# Substitutions in a minibinder for a bacterial N-acetyltransferase domain

The starting design is an 89-residue minibinder that rests its third and fourth helices and its tail against a bacterial N-acetyltransferase domain-containing protein.

Target: MIRRMEERDITPLAKLFLQGRRQTFHWVDPSLFHLDDFIEQTRGEEIWVAERGGTVCGFIAVWQPEHFVHHLYVASDWHGQGIGRALLEHGLADSPCKASLKVATRNTAAVAFYHRLGWQHGNETGYCEITGPWCKLCRE

Starting design: SREEAERLFEEARALAAGLLPGARERAEKLIEEARNIVFNEPDDRKLKDVIDALNQLINETEDPADKARLRAIQIIVGKLLKDDRRYAV

Structure prediction before any mutation:
Amino acid sequence: MIRRMEERDITPLAKLFLQGRRQTFHWVDPSLFHLDDFIEQTRGEEIWVAERGGTVCGFIAVWQPEHFVHHLYVASDWHGQGIGRALLEHGLADSPCKASLKVATRNTAAVAFYHRLGWQHGNETGYCEITGPWCKLCRE
Amino acid sequence: SREEAERLFEEARALAAGLLPGARERAEKLIEEARNIVFNEPDDRKLKDVIDALNQLINETEDPADKARLRAIQIIVGKLLKDDRRYAV
């Protein structure tokens, strides 16, 4: 089930985000990721939650003014079940075109995931002080 | 610049004037909150709170033309942020 975030979700999502970033960015000192990052780094963003059997499995955070997917995380136990795709479809339902995201170039699994869903490289690239080089992906 | 920000707020107010009365009053209030933040105590966190309130209003709005106007207002407020988008993944 995909639904909008509720206040009761904040604690499990903060833990999911912390664990997800530490696992994803394994080349980064894990002490650079903090439990309160979820609230601060999703401020202003619309958040959709994936829930199975009362358990929060993943979320998407979208900066709607630019149709920008800021965060997409699915708990590792729930990978391979189409949850990431479902979160993208719900989170971008109001923006059927011109969506974008940034992905660390070292995160080859995420790059492959987005490519399978039809996302393409844009021209923009950059560097994050914490996670390293990134590229922008776009969806028509 | 101050002149560009004033022009953006005039544009936002014009969009709000086209809303149905229930949404219009709430949107006008949010626009003035954003203006006060920008010109008195600039704070991207407070502007993002205004963006959140606009998300809520858009979700409560059924009329498609009003949703589009509210999204346009939200885009304008987003242009007033000093910081860019955060990194994904």

Helix 3 lies along target Arg43, Gly44 and Trp63, helix 4 covers target Pro65, and the tail reaches target Lys102 and Val103 on a strand. All structures and binding outcomes here are computed rather than measured. Each trial alters the best design so far, called the working design, and only improvements are carried forward.

## Ile51 to Leu

Problem. Binder Ile51, in helix 3, touches target Gly44, Trp63 and Pro65. Is the target predicted to be bound less tightly with leucine here?

Solution. Yes, less tightly. No reliable pose emerges, so a poor fit for leucine's differently placed branch is only a guess.

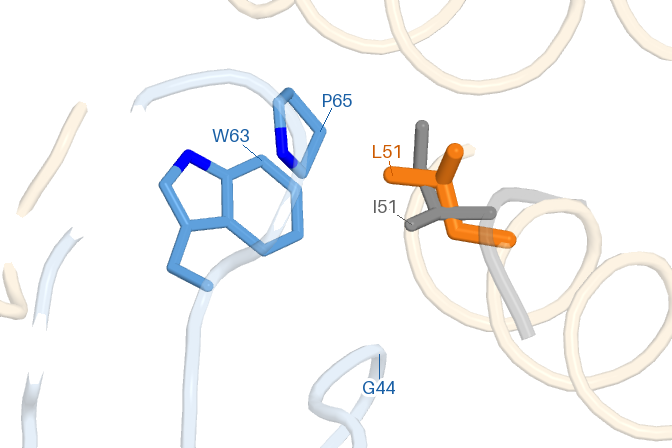
Ile51 (gray) to Leu (orange), with target Gly44, Trp63 and Pro65 in blue. Dashes in these pictures mark polar contacts in a single prediction; the text follows the consensus of the predictions, so the two can differ.

## Val89 to Gln

Problem. The binder's last residue, Val89, rests on target Val103. Is glutamine tolerated without loss of predicted affinity?

Solution. Yes, and predicted affinity even improves greatly. Gln89 hydrogen-bonds to target Tyr114 and the Val69 backbone, lies against target His70 and His71, and pairs its backbone with target Lys102 and Ala104. Its amide probably anchors the tail through bonds that valine's side chain cannot make. Gln89 is kept.

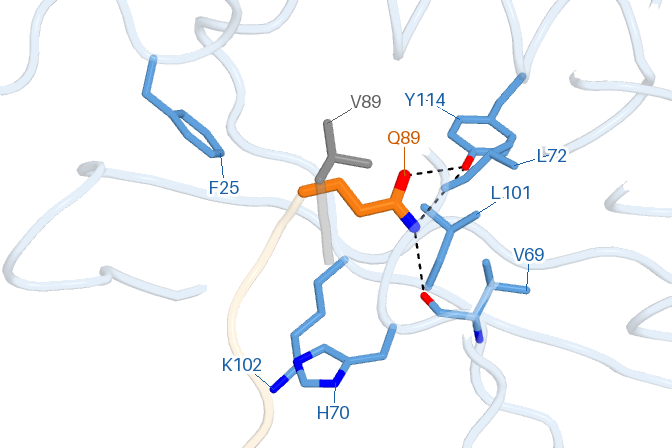
Val89 to Gln, with target Val69, His70, Lys102 and Tyr114.

## Gln89 to Asn

Problem. Binder Gln89 links target Val69 and Tyr114. Determine whether predicted binding rises with asparagine.

Solution. No, it falls. Asn89 bonds instead to target Tyr73 and the Leu72 backbone, while binder Ala88 leaves target Val103 and Trp134. One carbon shorter, the side chain probably cannot reach the same partners.

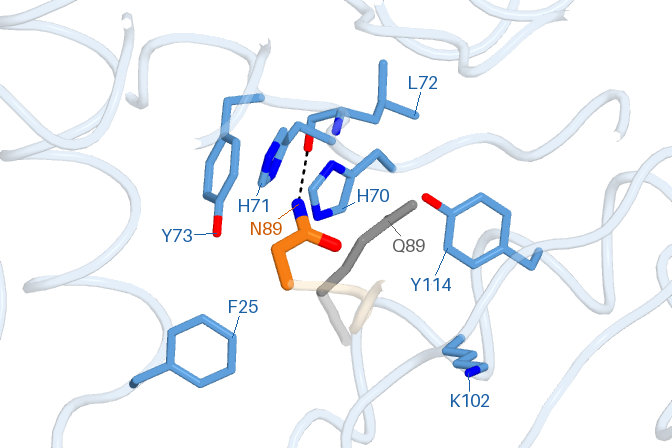
Gln89 to Asn, with target Leu72, Tyr73 and Tyr114.

## Ile51 to Met

Problem. Binder Ile51 now leans on target Trp63. Would methionine be a step backward?

Solution. No, the prediction is more like standing still. Met51 also touches target Gly44 and Pro65, but binder Lys48 leaves target Trp63. Flexible methionine seems to fit without a net benefit.

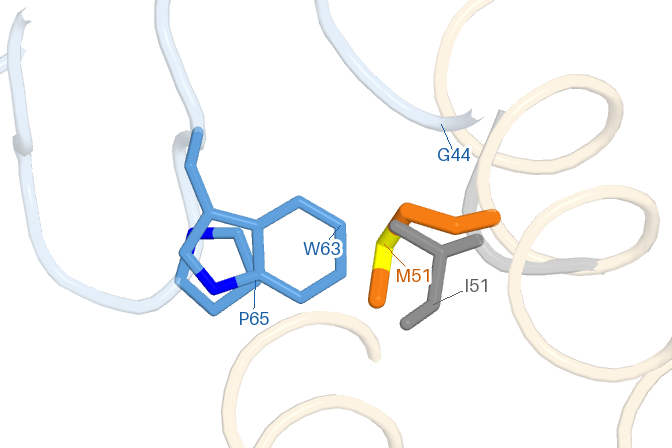
Ile51 to Met, with target Gly44, Trp63 and Pro65.

## Asn55 to Gln

Problem. Binder Asn55, in helix 3, hydrogen-bonds to the backbone of target Gly44. Gain, loss or no change from glutamine?

Solution. A large predicted loss, and the binder cannot be placed with confidence. A backbone partner has little freedom to adjust, so the longer side chain may overshoot it.

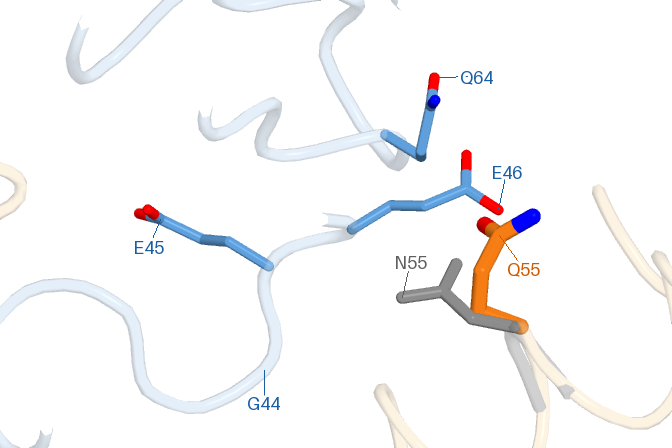
Asn55 to Gln, overlaid on the earlier pose, with target Gly44, Glu45 and Glu46.

## Arg71 to Leu and Asp84 to Met

Problem. Binder Arg71, in helix 4, touches target Gln64, and the tail's Asp84 sits near the like charge of target Glu66. Which direction does predicted affinity move with leucine at 71 and methionine at 84?

Solution. Sharply downward, leaving no dependable pose. Nonpolar side chains may suit these polar surroundings poorly, but neither substitution can be blamed alone.

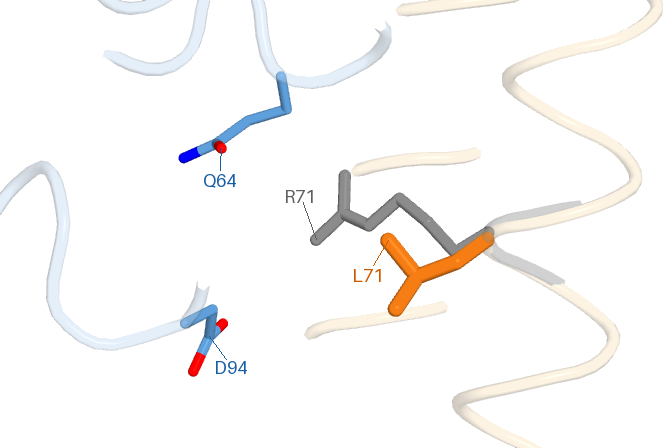
Arg71 to Leu, overlaid on the earlier pose, with target Gln64 and Asp94.

## Asp52 to Gly

Problem. Binder Asp52, in helix 3, sits against target Gly44. Will the modelled grip loosen with glycine?

Solution. No, it tightens. Gly52 only grazes target Gly44, so new contacts do not explain the gain. Removing a negative charge near target Glu45 may help. Gly52 joins the working design.

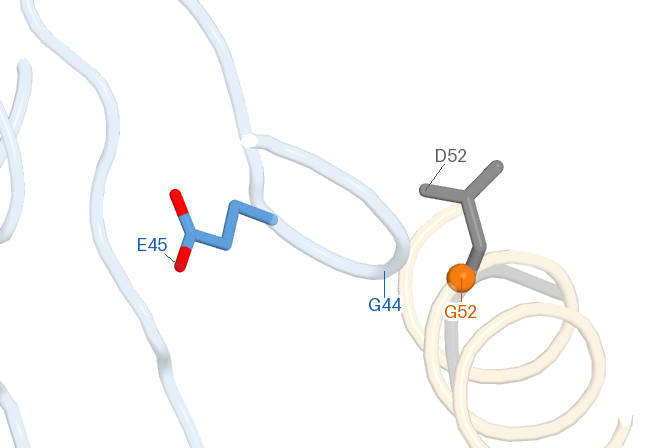
Asp52 to Gly, with target Gly44 and Glu45.

## Ala88 to Pro

Problem. In the binder's tail, Ala88 touches target Lys102, Val103 and Trp134. Is proline tolerated?

Solution. Yes, with predicted affinity about unchanged. Pro88 keeps those partners and adds target Cys128, suggesting that the tail's shape accommodates the ring. Alanine stays.

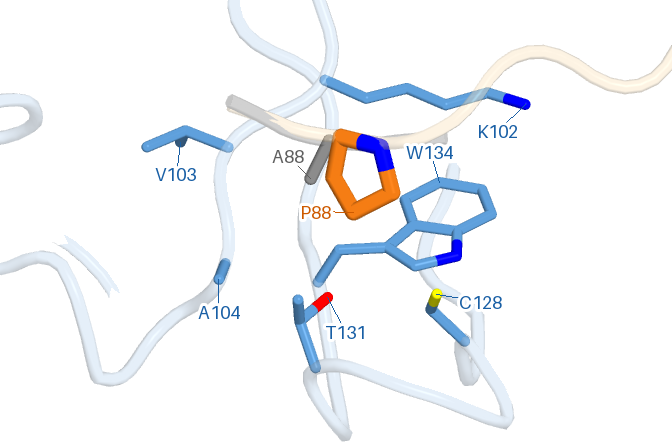
Ala88 to Pro, with target Lys102, Val103, Cys128 and Trp134.

## Arg86 to Glu

Problem. The tail's Arg86 forms a salt bridge with target Glu45, lies against target Trp63, Phe68 and His70, and has a backbone hydrogen bond to target Lys102. Determine whether predicted binding rises with glutamate.

Solution. No, it stays flat, although Glu86 holds no lasting contact. Arginine's interactions apparently contribute less than their appearance suggests.

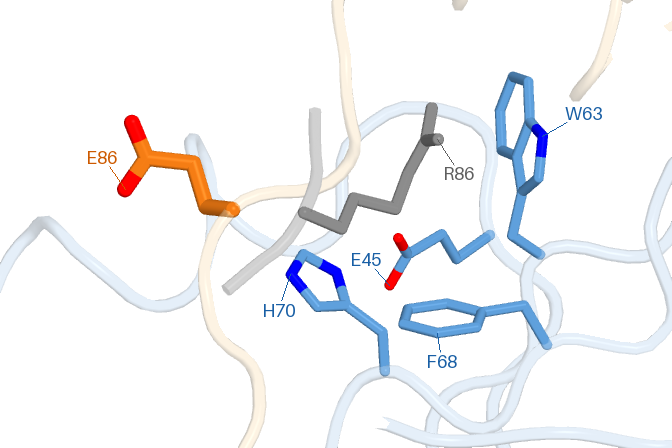
Arg86 to Glu, with target Glu45, Trp63, Phe68 and His70.

## Arg71 to Asp

Problem. Binder Arg71 rests on target Gln64. Would aspartate be a step backward?

Solution. Yes, predicted binding worsens. Asp71 finds no stable partner. It is probably too short, and nearby target Glu46 and Asp94 may repel it.

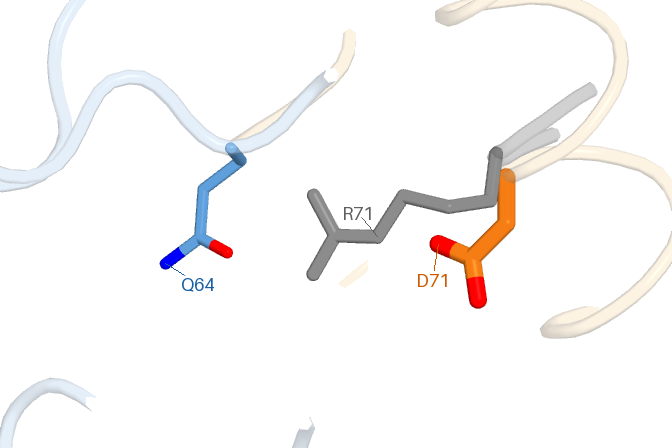
Arg71 to Asp, with target Gln64.

## Asp49 to Arg

Problem. Binder Asp49, in helix 3, forms a salt bridge with target Arg43. Gain, loss or no change from arginine?

Solution. A predicted loss. Arg49 makes no persistent contact, and replacing an attractive pair with two positive charges is the likely cost.

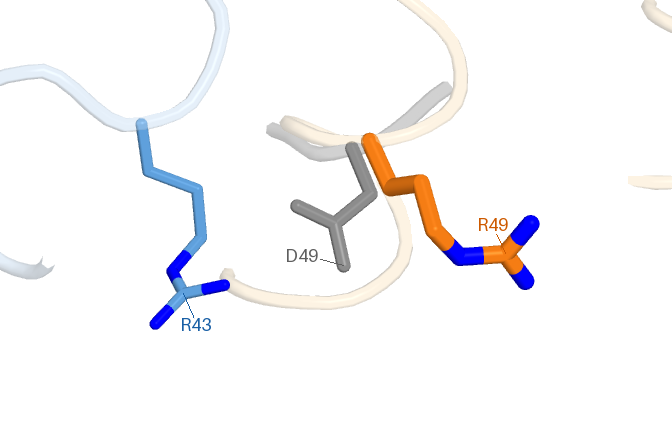
Asp49 to Arg, with target Arg43.

## Arg86 to Val

Problem. Binder Arg86 spans target Glu45, Trp63, Phe68 and His70. Which way does computed affinity move with valine?

Solution. Downward. Val86 merely brushes target Lys102, Cys128 and Trp134. Lost contacts cannot explain this, since glutamate sheds them harmlessly. Valine's branching next to the backbone may disturb the tail.

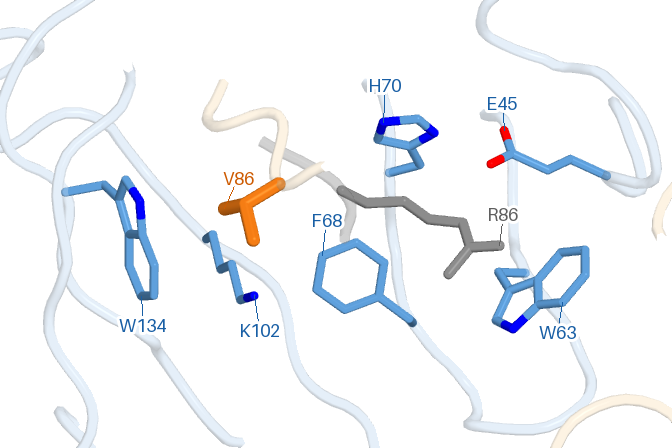
Arg86 to Val, with target Glu45, Trp63, Lys102 and Trp134.

## Asn59 to Gly

Problem. Binder Asn59, in helix 3, hydrogen-bonds to target Arg4 and Glu46. Is the target expected to be held less tightly with glycine?

Solution. No, about equally tightly. Gly59 hardly reaches target Arg4, but binder Asn55 and Arg71 pick up target Glu46, perhaps compensating.

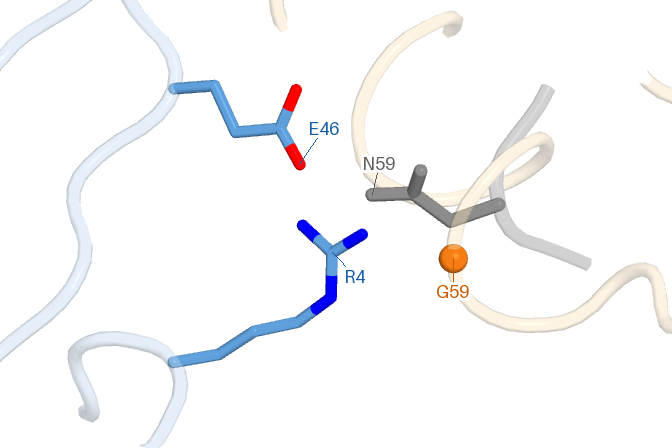
Asn59 to Gly, with target Arg4 and Glu46.

## Gln89 to Lys

Problem. Binder Gln89 bonds to target Val69, Lys102, Ala104 and Tyr114. Is lysine tolerated?

Solution. No, predicted affinity is lost. Lys89 leaves the site and just skims target Gln41. Lysine donates hydrogen bonds but cannot accept them as an amide does, and its charge may be costly to bury.

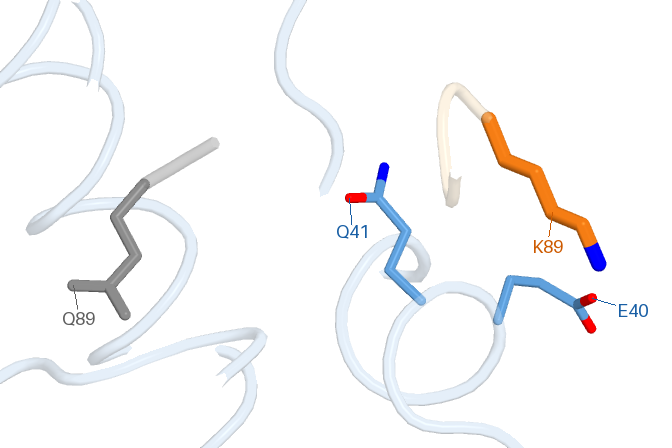
Gln89 to Lys, with the earlier binder overlaid on the new pose beside target Glu40 and Gln41.

## Asp49 to Glu

Problem. Binder Asp49 pairs with target Arg43. Determine whether modelled binding rises with glutamate.

Solution. No, it stays level. Glu49 preserves the salt bridge, so charge seems to matter more than length here.

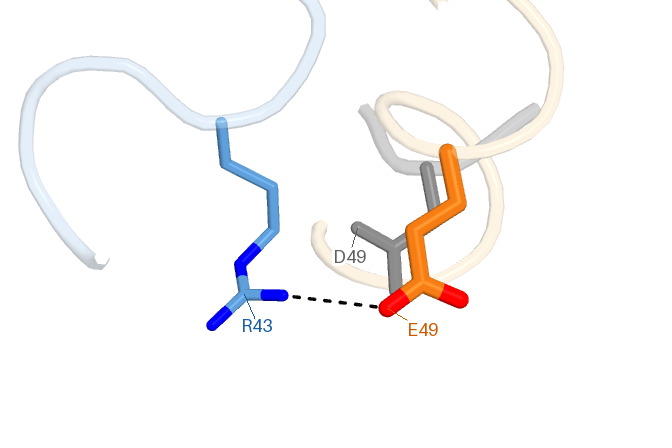
Asp49 to Glu, with target Arg43.

## Ile75 to Lys and Ala88 to Pro

Problem. Binder Ile75, in helix 4, covers target Pro65, while binder Ala88 meets target Lys102, Val103 and Trp134. Would lysine at 75 with proline at 88 be a step backward?

Solution. No, a predicted step forward, and both are kept. Lys75 scarcely meets target Pro65, Pro88 adds target Cys128, and binder Tyr87 gains target Gln41 and Ile130. Proline alone makes these contacts without benefit, which points to Lys75 or the combination, though the contacts do not show why.

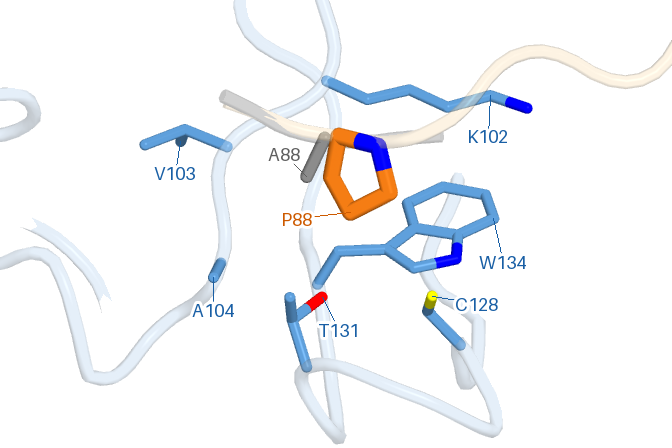
Ala88 to Pro, with target Lys102, Val103, Cys128 and Trp134.

## Ile51 to Leu and Pro88 to Glu

Problem. Binder Ile51 touches target Trp63 and Pro65, and binder Pro88 nestles among target Lys102, Val103, Cys128 and Trp134. Gain, loss or no change from leucine at 51 and glutamate at 88?

Solution. A large predicted loss. Leu51 retains only target Trp63, and Glu88 makes just glancing contact with target Phe25 and Thr131. Leucine hurts in the starting design, and a charge probably suits proline's largely nonpolar site poorly, but their shares cannot be separated.

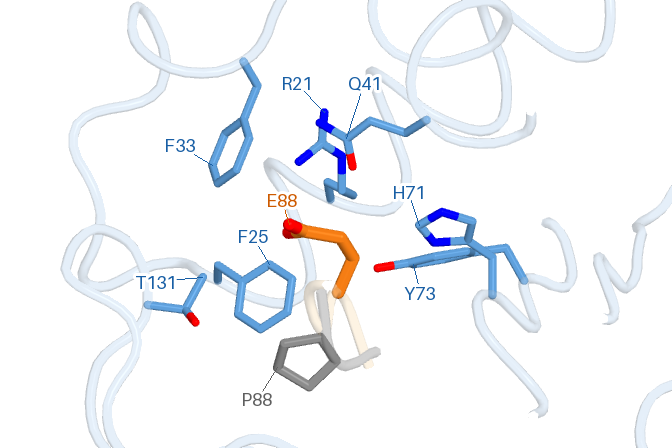
Pro88 to Glu, with the earlier binder overlaid on the new pose beside target Phe25, Gln41 and Thr131.

## Arg86 to Pro

Problem. Binder Arg86 still engages target Glu45, Trp63, Phe68 and His70. Where does predicted affinity move with proline?

Solution. Nowhere much; it stays put. Pro86 only grazes target Cys128, but binder Arg85 takes over the aromatic partners, which may cushion the change. Arg86 remains.

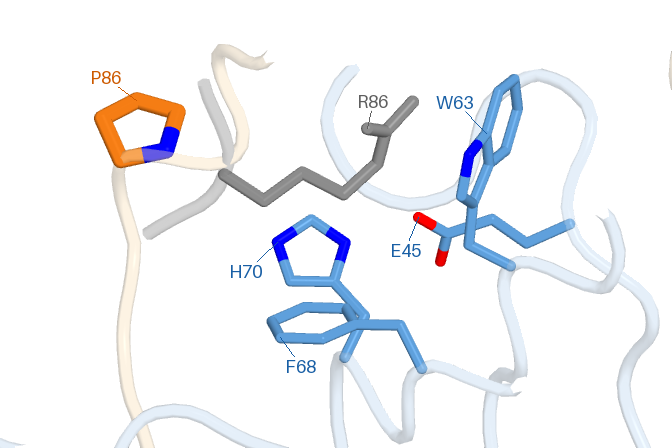
Arg86 to Pro, with target Glu45, Trp63, Phe68 and His70.

## What this target wants

The best design carries Asp52 to Gly, Ile75 to Lys, Ala88 to Pro and Val89 to Gln. It is predicted to bind far better than the start, with a confidently modelled interface.

Final design: SREEAERLFEEARALAAGLLPGARERAEKLIEEARNIVFNEPDDRKLKDVIGALNQLINETEDPADKARLRAIQKIVGKLLKDDRRYPQ

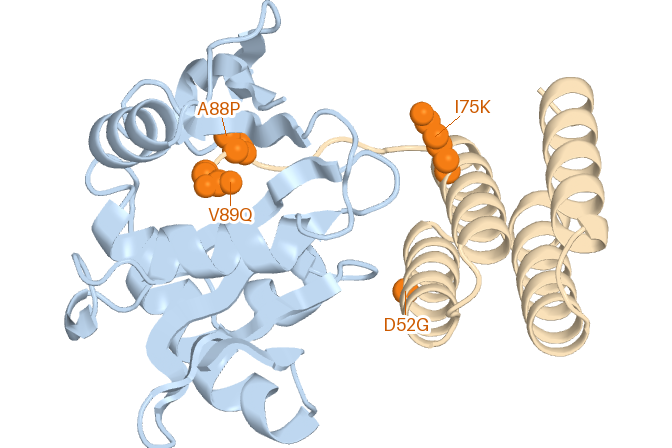
The final complex, with the target pale blue, the binder pale orange and the side chains changed from the start as orange spheres.

In the binder's tail, the predictions favor glutamine at 89, reaching target Val69 and Tyr114, and compact alanine or proline at 88. Position 86 accepts arginine, glutamate or proline, but valine fares worse.

Along helix 3, they favor an acid at 49 facing target Arg43, isoleucine or methionine at 51 against target Trp63, glycine over aspartate at 52, and asparagine at 55 for the target's Gly44 backbone. Binder Asn59 appears dispensable. In helix 4, they favor arginine at 71 and, alongside Pro88, lysine at 75.

The predictions argue against reversing the binder's charge at 49 or 71 and against lysine at 89. They also warn against seemingly mild changes of reach or shape: leucine at 51, glutamine at 55 and asparagine at 89.